Reading a minibinder interface on PuuR

The binder covers a broad surface of PuuR, a bacterial helix-turn-helix transcriptional regulator. This surface combines a hydrophobic helical patch, a sheet bearing aromatic and aliphatic side chains, and neighboring loops. All structures and outcomes here are computed, and none has been measured.

Target: MSDYNIGAKIKKLRLAKKLTLQAVAKETGFSPALISQIENNNVSPPIATLSKIANFFDVKIGLFFIEDEEECRYEVVRKGEGKLIPRVISRSGTSQGYSYESLSFRKQNKKMEPFLLTVTEKAHEENTYSHDGEEFLFVVQGNAELLLEDERISLDEGDCVYFDSSLRHRLLSKDGSEVKVLAVVTR

Starting binder, 63 residues in four helices: SLSEAEIQELIEYLRENIDSLSDEEVWFFMQIVISNGGEFLEAVADEDPDLAEELDDVIRRYI

Co-folded model of the target and the binder:
């Protein structure tokens, strides 16, 4: 059973917009019976179903996975107490690049995701990425190199950069030694 | 926390959609991974190691 009370949130959204079950069903492609069962927590909807419902209401799907009775509006994460996300290593033996710690994992309704990155991969011209959002990087320790479109930008300890994430980018260690970078990612 | 049934539903969704996740969906899975301290990734790896690596790679592209 889900701890997130997803059905109540869907019902609240529907009623706030003054929509009937039939109106939501028509626009999402689901039956009114299914929408009602989801709203009353009689059925646990698949993620694809939740995604369509979220899109219809113009909300982030993550809204459905916030526990109502525990509204956490701030948190303090002490040095060394970040949530290290372990690397996943497949048969190829490579999840190369960096490791990361989440520096905020309890605050609800975040607009920013702060991470401490530990980067050991040297400069390589391949594997740049782009996505929606903005990103701020601050080099805490060591020397990094940022691939940004067709540029190679040297970032020494204490340097920072702010960029649109839609620009193709990749963060690397300048010389393969360990680099620690504070990253704040937004959408 | 996620139930075993919810984890299985998320794994099935990833199997069908991992190559075509939207930015919104990647953000969603990133929040799942962060909220569970990486335990979700470990659960995926126990079931399908290649899928777990793909998800890990996709999330890391957004950081």
């Amino acid at each position: 059973m889900s701890d997130y009370n997803i059905g109540a949130k869907i019902k609240k959204l529907r009623l706030a917009k003054k929509l009937t079950l039939q109106a939501v069903a028509k626009e999402t492609g689901f039956s009114p019976a299914l929408i009602s069962q989801i709203e009353n927590n009689n059925v646990s909807p698949p993620i694809a179903t939740l995604s369509k419902i979220a899109n219809f209401f113009d909300v982030k799907i993550g809204l459905f996975f916030i526990e109502d009775e525990e509204e956490c509006r701030y948190e303090v994460v002490r040095k060394g107490e970040g949530k290290l996300i372990p690397r996943v290593i497949s048969r190829s033996g490579t999840s190369q690049g960096y490791s990361y710690e989440s520096l905020s994992f309890r605050k609800q309704n975040k607009k920013m995701e702060p991470f401490l990155l530990t980067v050991t991969e040297k400069a390589h011209e391949e594997n740049t990425y782009s996505h929606d959002g903005e990103e701020f990087l601050f080099v805490v320790q060591g020397n990094a190199e940022l691939l940004l479109e067709d540029e190679r930008i040297s970032l020494d300890e204490g340097d920072c950069v702010y960029f649109d994430s839609s620009l193709r980018h990749r963060l690397l260690s300048k010389d393969g030694s360990e680099v620690k970078v504070l990253a704040v990612v937004t959408r | 926390s996620l139930s075993e049934a919810e984890i299985q539903e998320l794994i099935e969704y990833l199997r069908e959609n991992i190559d075509s996740l939207s930015d919104e969906e990647v953000w969603f899975f990133m929040q799942i991974v962060i909220s569970n301290g990486g335990e979700f990734l470990e659960a995926v790896a126990d079931e399908d190691p290649d899928l777990a690596e793909e998800l890990d790679d996709v999330i890391r592209r957004y950081i």

Every substitution is in the binder, and each mutant is built on and compared with the incumbent, the best design up to that point.

1. What does D57->E/R61->G do? Prediction: the ranking is essentially unchanged, and the starting design stays. In helix 4, binder R61 lies against target Y129 and hydrogen-bonds through its backbone to target H131, whereas glycine only grazes them. Position 57 is marginal with either acid. Neither side chain seems essential.

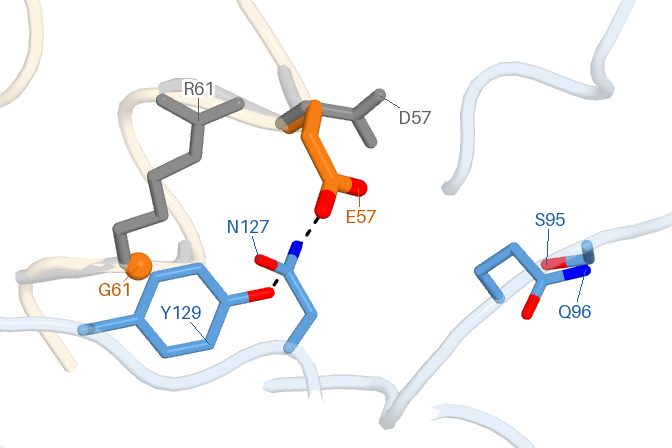
R61->G/D57->E near target Q96 and Y129, with old side chains in gray, new ones in orange and target residues in blue. Dashes in these pictures mark polar contacts in a single prediction; the text counts only contacts that most of the models share.

2. How does E9->Y/S35->R/D50->E/R60->Q fare? Prediction: it ranks higher and becomes the incumbent. In helix 1, binder E9 hardly reaches the target, while tyrosine rests against target S44, I47 and F65 and hydrogen-bonds to the P45 backbone. Binder R60 sits near the like charge of target R87; glutamine hydrogen-bonds to that arginine instead. Positions 35 and 50 make little or no contact. Covering hydrophobic surface and relieving repulsion are both plausible causes, but neither is isolated.

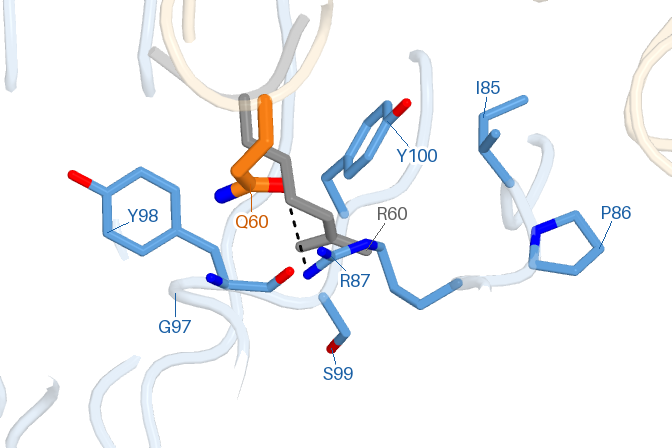
R60->Q among target R87, G97, Y98 and Y100.

3. What follows from S1->G/A5->V/Q31->I/D56->N? Prediction: the mutant comes out behind and is dropped. Binder D56, in helix 4, forms a salt bridge with target R87 that neutral asparagine cannot keep. Isoleucine at 31 loses a hydrogen bond to target E113, and valine at 5 loses contact with target D3 and Y4. Position 1 is peripheral. The missing salt bridge is a reasonable suspect, though not the only one.

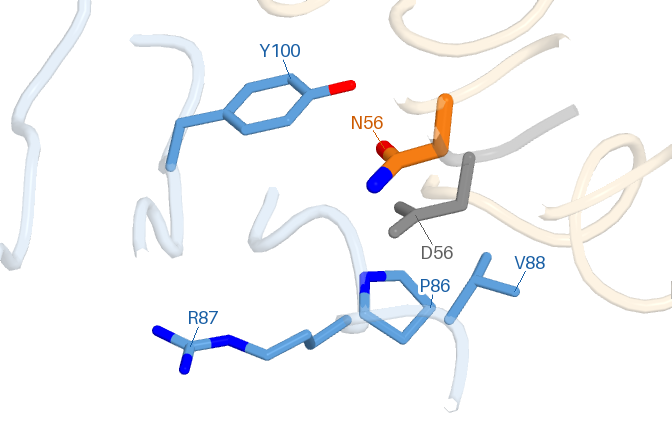
D56->N beside target R87 and V88.

4. Where does I32->Q/Y62->A rank? Prediction: lower, so the incumbent remains. Binder Y62 leans on target H131, and alanine offers only a backbone hydrogen bond there, while binder R61 loses its own. In helix 2, I32 brushes target F65, but glutamine makes no lasting contact. Removing hydrophobic bulk may cost interface contact or weaken the binder's fold.

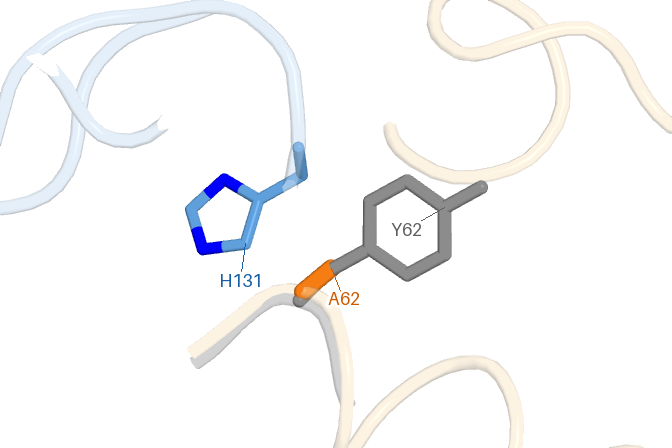
Y62->A next to target H131.

5. What is the effect of L10->I/I34->M? Prediction: it is computed to be unfavorable and is not kept. Either side chain at binder position 10 meets target F65. At 34, in helix 2, methionine keeps target S102, E113 and F115 but trades F105 for Y100. The salt bridge from binder D56 to target R87 also disappears. The longer, more flexible side chain may fit the sheet less well.

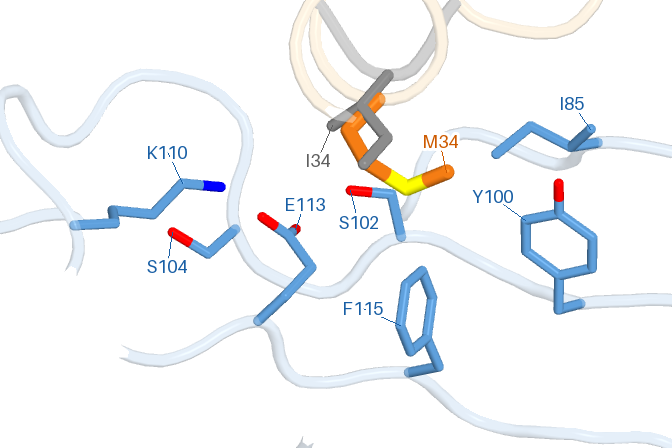
I34->M among target Y100, S102, E113 and F115.

6. How does A52->G/E53->A compare? Prediction: it comes out ahead and takes over as incumbent. Both helix 4 side chains shrink. Glycine largely gives up target V88, and alanine stays against target S90 without glutamate's hydrogen bond to the R91 backbone. Elsewhere, binder A45 gains contact with target V88. Smaller residues may let the binder settle against this loop, though the local contacts alone do not explain the gain.

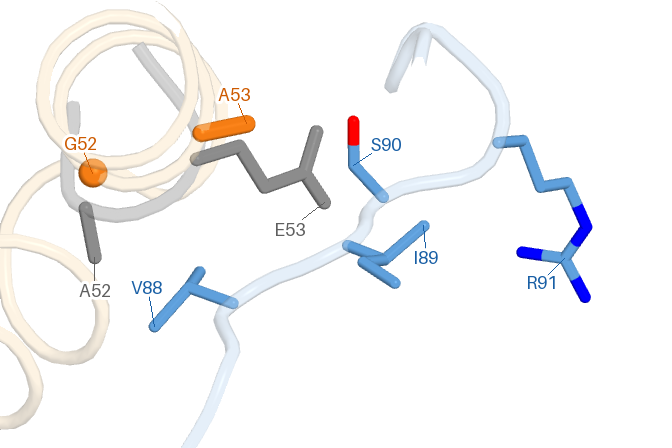
E53->A/A52->G along the target loop from V88 to R91.

7. What happens with E6->A/P49->I? Prediction: the pair is computed to be favorable, and both are carried forward. Binder E6 lies against target F65, whereas alanine meets target Y4, which binder Y9 now also reaches. Isoleucine at 49, in helix 4, only skims target V88. Taking a charge away from aromatic surface could help, as could an effect of replacing proline on the binder's shape.

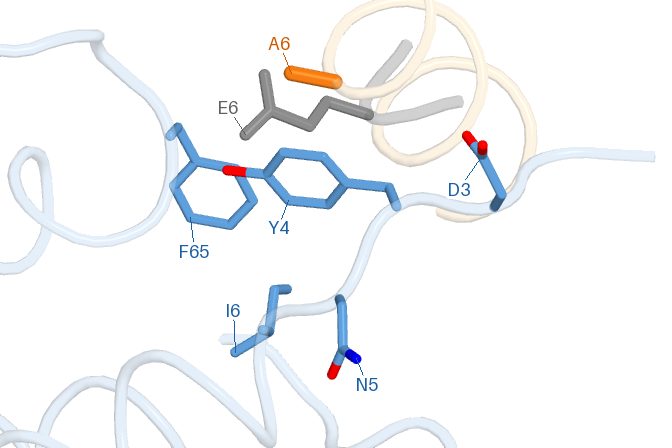
E6->A near target Y4 and F65.

8. What about L2->E/E24->L/V33->F/A53->S? Prediction: it ranks far lower and is discarded. Binder L2 covers target F65, and glutamate abandons it. Leucine at 24 cannot keep glutamate's hydrogen bond to target S51. Phenylalanine at 33 adds bulk to helix 2 but little contact. Serine at 53 gains hydrogen bonding to target S90, which evidently does not offset the combined cost.

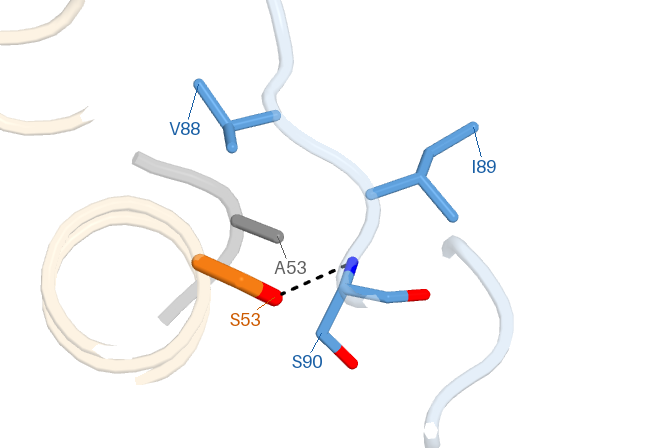
A53->S beside target V88, I89 and S90.

9. Does E24->D/Y62->M alter the ranking? Prediction: it comes out about level, and the incumbent holds. Aspartate at binder position 24 exchanges the hydrogen bond to target S51 for a salt bridge with target R187. Methionine at 62 still rests on target H131 and adds a backbone hydrogen bond. Each site keeps a suitable partner, which may explain the tolerance.

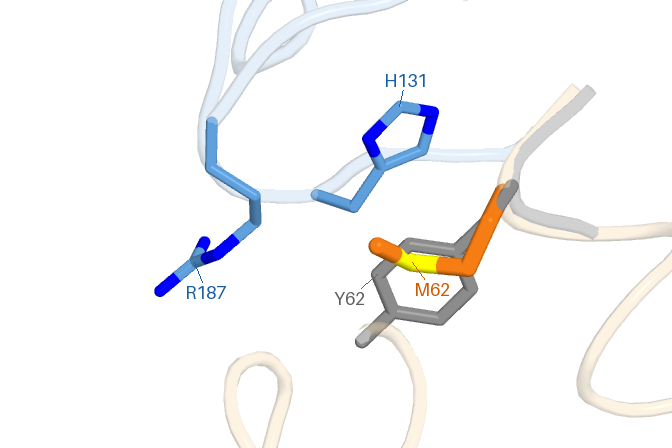
Y62->M with target H131 and R187.

10. How does D23->E/Y62->M perform? Prediction: there is no appreciable change, and it is not adopted. Either acid at binder position 23, in helix 2, touches target H131 and hydrogen-bonds to the target D132 backbone while sitting near that residue's negative charge. Methionine again meets target H131, suggesting that position 62 needs no aromatic ring.

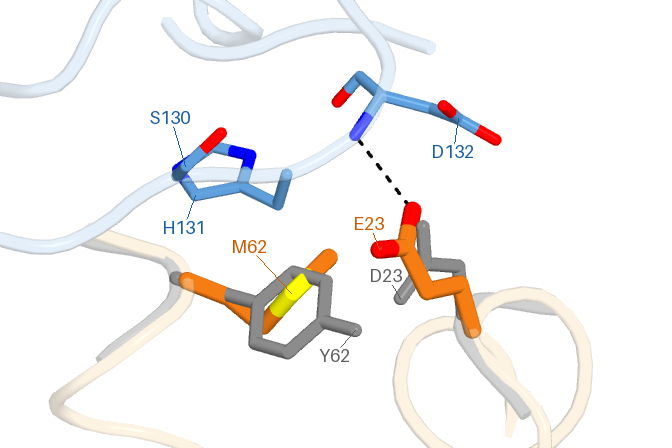
D23->E/Y62->M around target H131 and D132.

11. What comes of W27->A/I34->M? Prediction: it falls far behind the incumbent, which stays. Binder W27, in helix 2, spreads across target E113, V185, T186 and R187; alanine retains only R187. Methionine at 34 again leaves target F105 and reaches Y100. The loss exceeds that of mutant 5, which also carries M34, pointing toward the missing tryptophan, although the backgrounds differ.

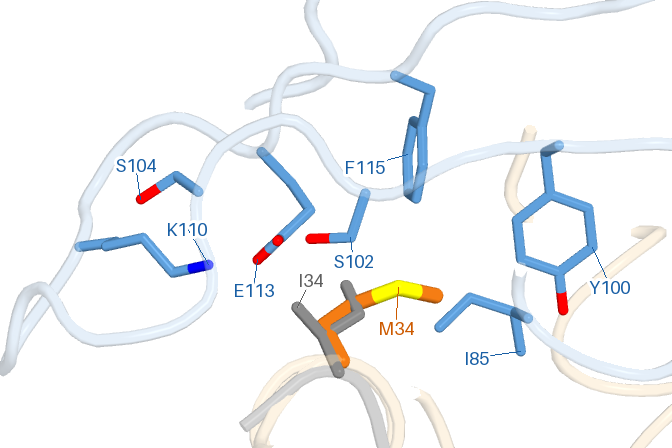
I34->M amid target I85, Y100, S102, E113 and F115.

12. Where does Q8->R/D23->E land? Prediction: roughly even with the incumbent, which is retained. Binder position 8, in helix 1, stays clear of the target with either residue. Glutamate at 23 slips off target H131 but preserves both the backbone hydrogen bond and the like-charge pairing at target D132, so little changes chemically.

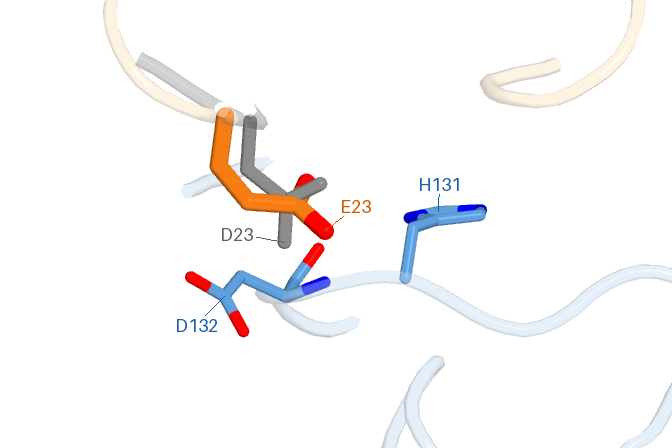
D23->E beside target H131 and D132.

13. What does Q31->N/R35->S bring? Prediction: it ranks about the same and is not carried forward. Both amides at binder position 31 only graze target K110 and E113. Binder R35, also in helix 2, now lies against target I66 and forms a salt bridge with target E69, and serine loses both. These contacts appear dispensable, perhaps because exposed ion pairs compete with water.

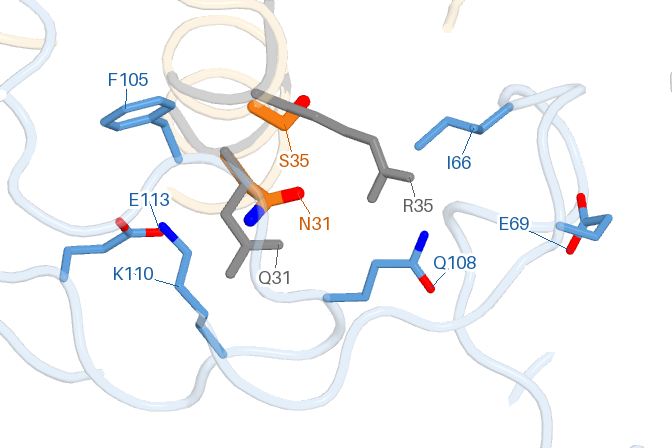
R35->S/Q31->N near target I66, E69, K110 and E113.

14. How is S1->W/A45->S/D56->E/Q60->M judged? Prediction: it is computed to be strongly unfavorable and is set aside. Tryptophan at the binder's N-terminus adds contact with target I66, and glutamate at 56 keeps aspartate's interactions. However, serine at 45, in helix 3, withdraws from target V88. Methionine at 60 shifts from target R87 and G97 toward Y100, losing the hydrogen bond to the Y98 backbone. A poorer fit along these loops may be responsible, but no single substitution can be blamed.

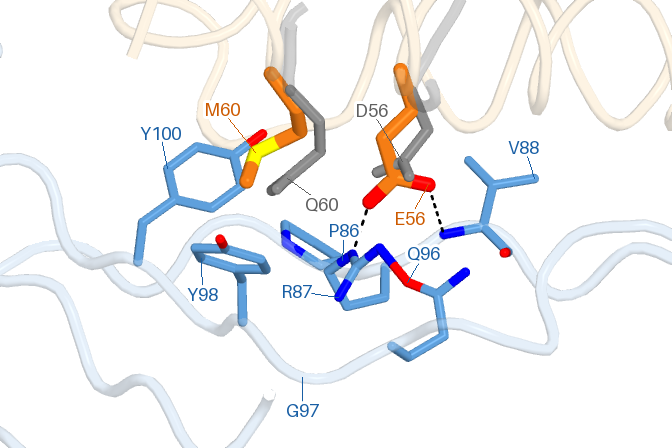
D56->E/Q60->M near target R87, V88, Y98 and Y100.

15. What results from E24->L/I34->Y? Prediction: the mutant ranks lower, leaving the incumbent in place. Leucine at binder position 24 again forfeits the hydrogen bond to target S51. Tyrosine at 34 leaves target F105 for I85 and Y100, while binder I63 loses target F115. The bulky ring may crowd this part of the sheet.

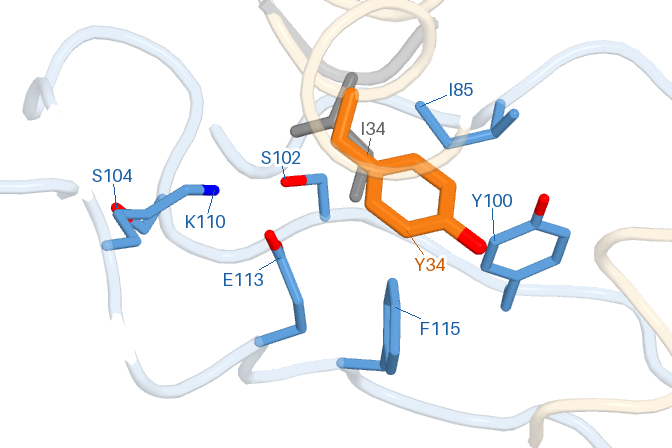
I34->Y among target I85, Y100, E113 and F115.

The best design overall is mutant 7, which carries E6->A/E9->Y/S35->R/P49->I/D50->E/A52->G/E53->A/R60->Q. It ranks far higher than the start, and its interface is predicted with confidence.

Final binder: SLSEAAIQYLIEYLRENIDSLSDEEVWFFMQIVIRNGGEFLEAVADEDIELGAELDDVIQRYI

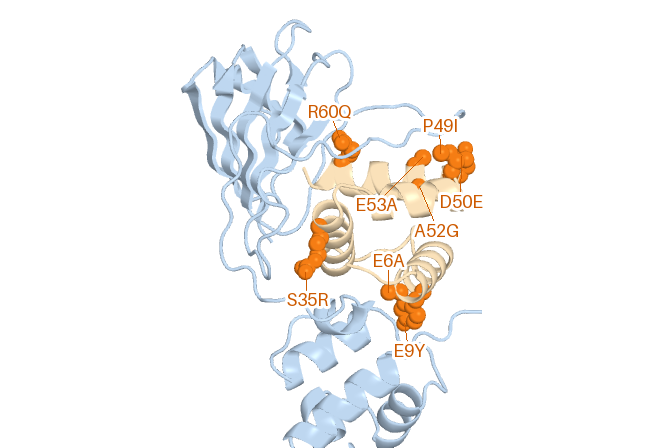
The final complex, with the target in pale blue, the binder in pale orange and side chains that differ from the start as orange spheres.

What does this target want? The predictions favor hydrophobic cover for its Y4, I47 and F65 region, supplied by binder L2, A6, Y9, L10, Y13 and F28. On the sheet, they favor a large aromatic at binder 27 and isoleucine at 34, with binder I63 also lying against target F115. Along the target's R87 to S90 loop, they favor small residues at binder 45, 52 and 53, aspartate at 56, and a neutral hydrogen-bonding side chain at 60. Either acid suits binder 23 and 24, tyrosine or methionine suits 62, and positions 8, 35, 57 and 61 appear forgiving.

The predictions argue against alanine at binder 27 or 62, methionine or tyrosine at 34, leucine at 24, a charge at 2, asparagine at 56 and methionine at 60. Since every mutant combines substitutions, each of these preferences remains an inference.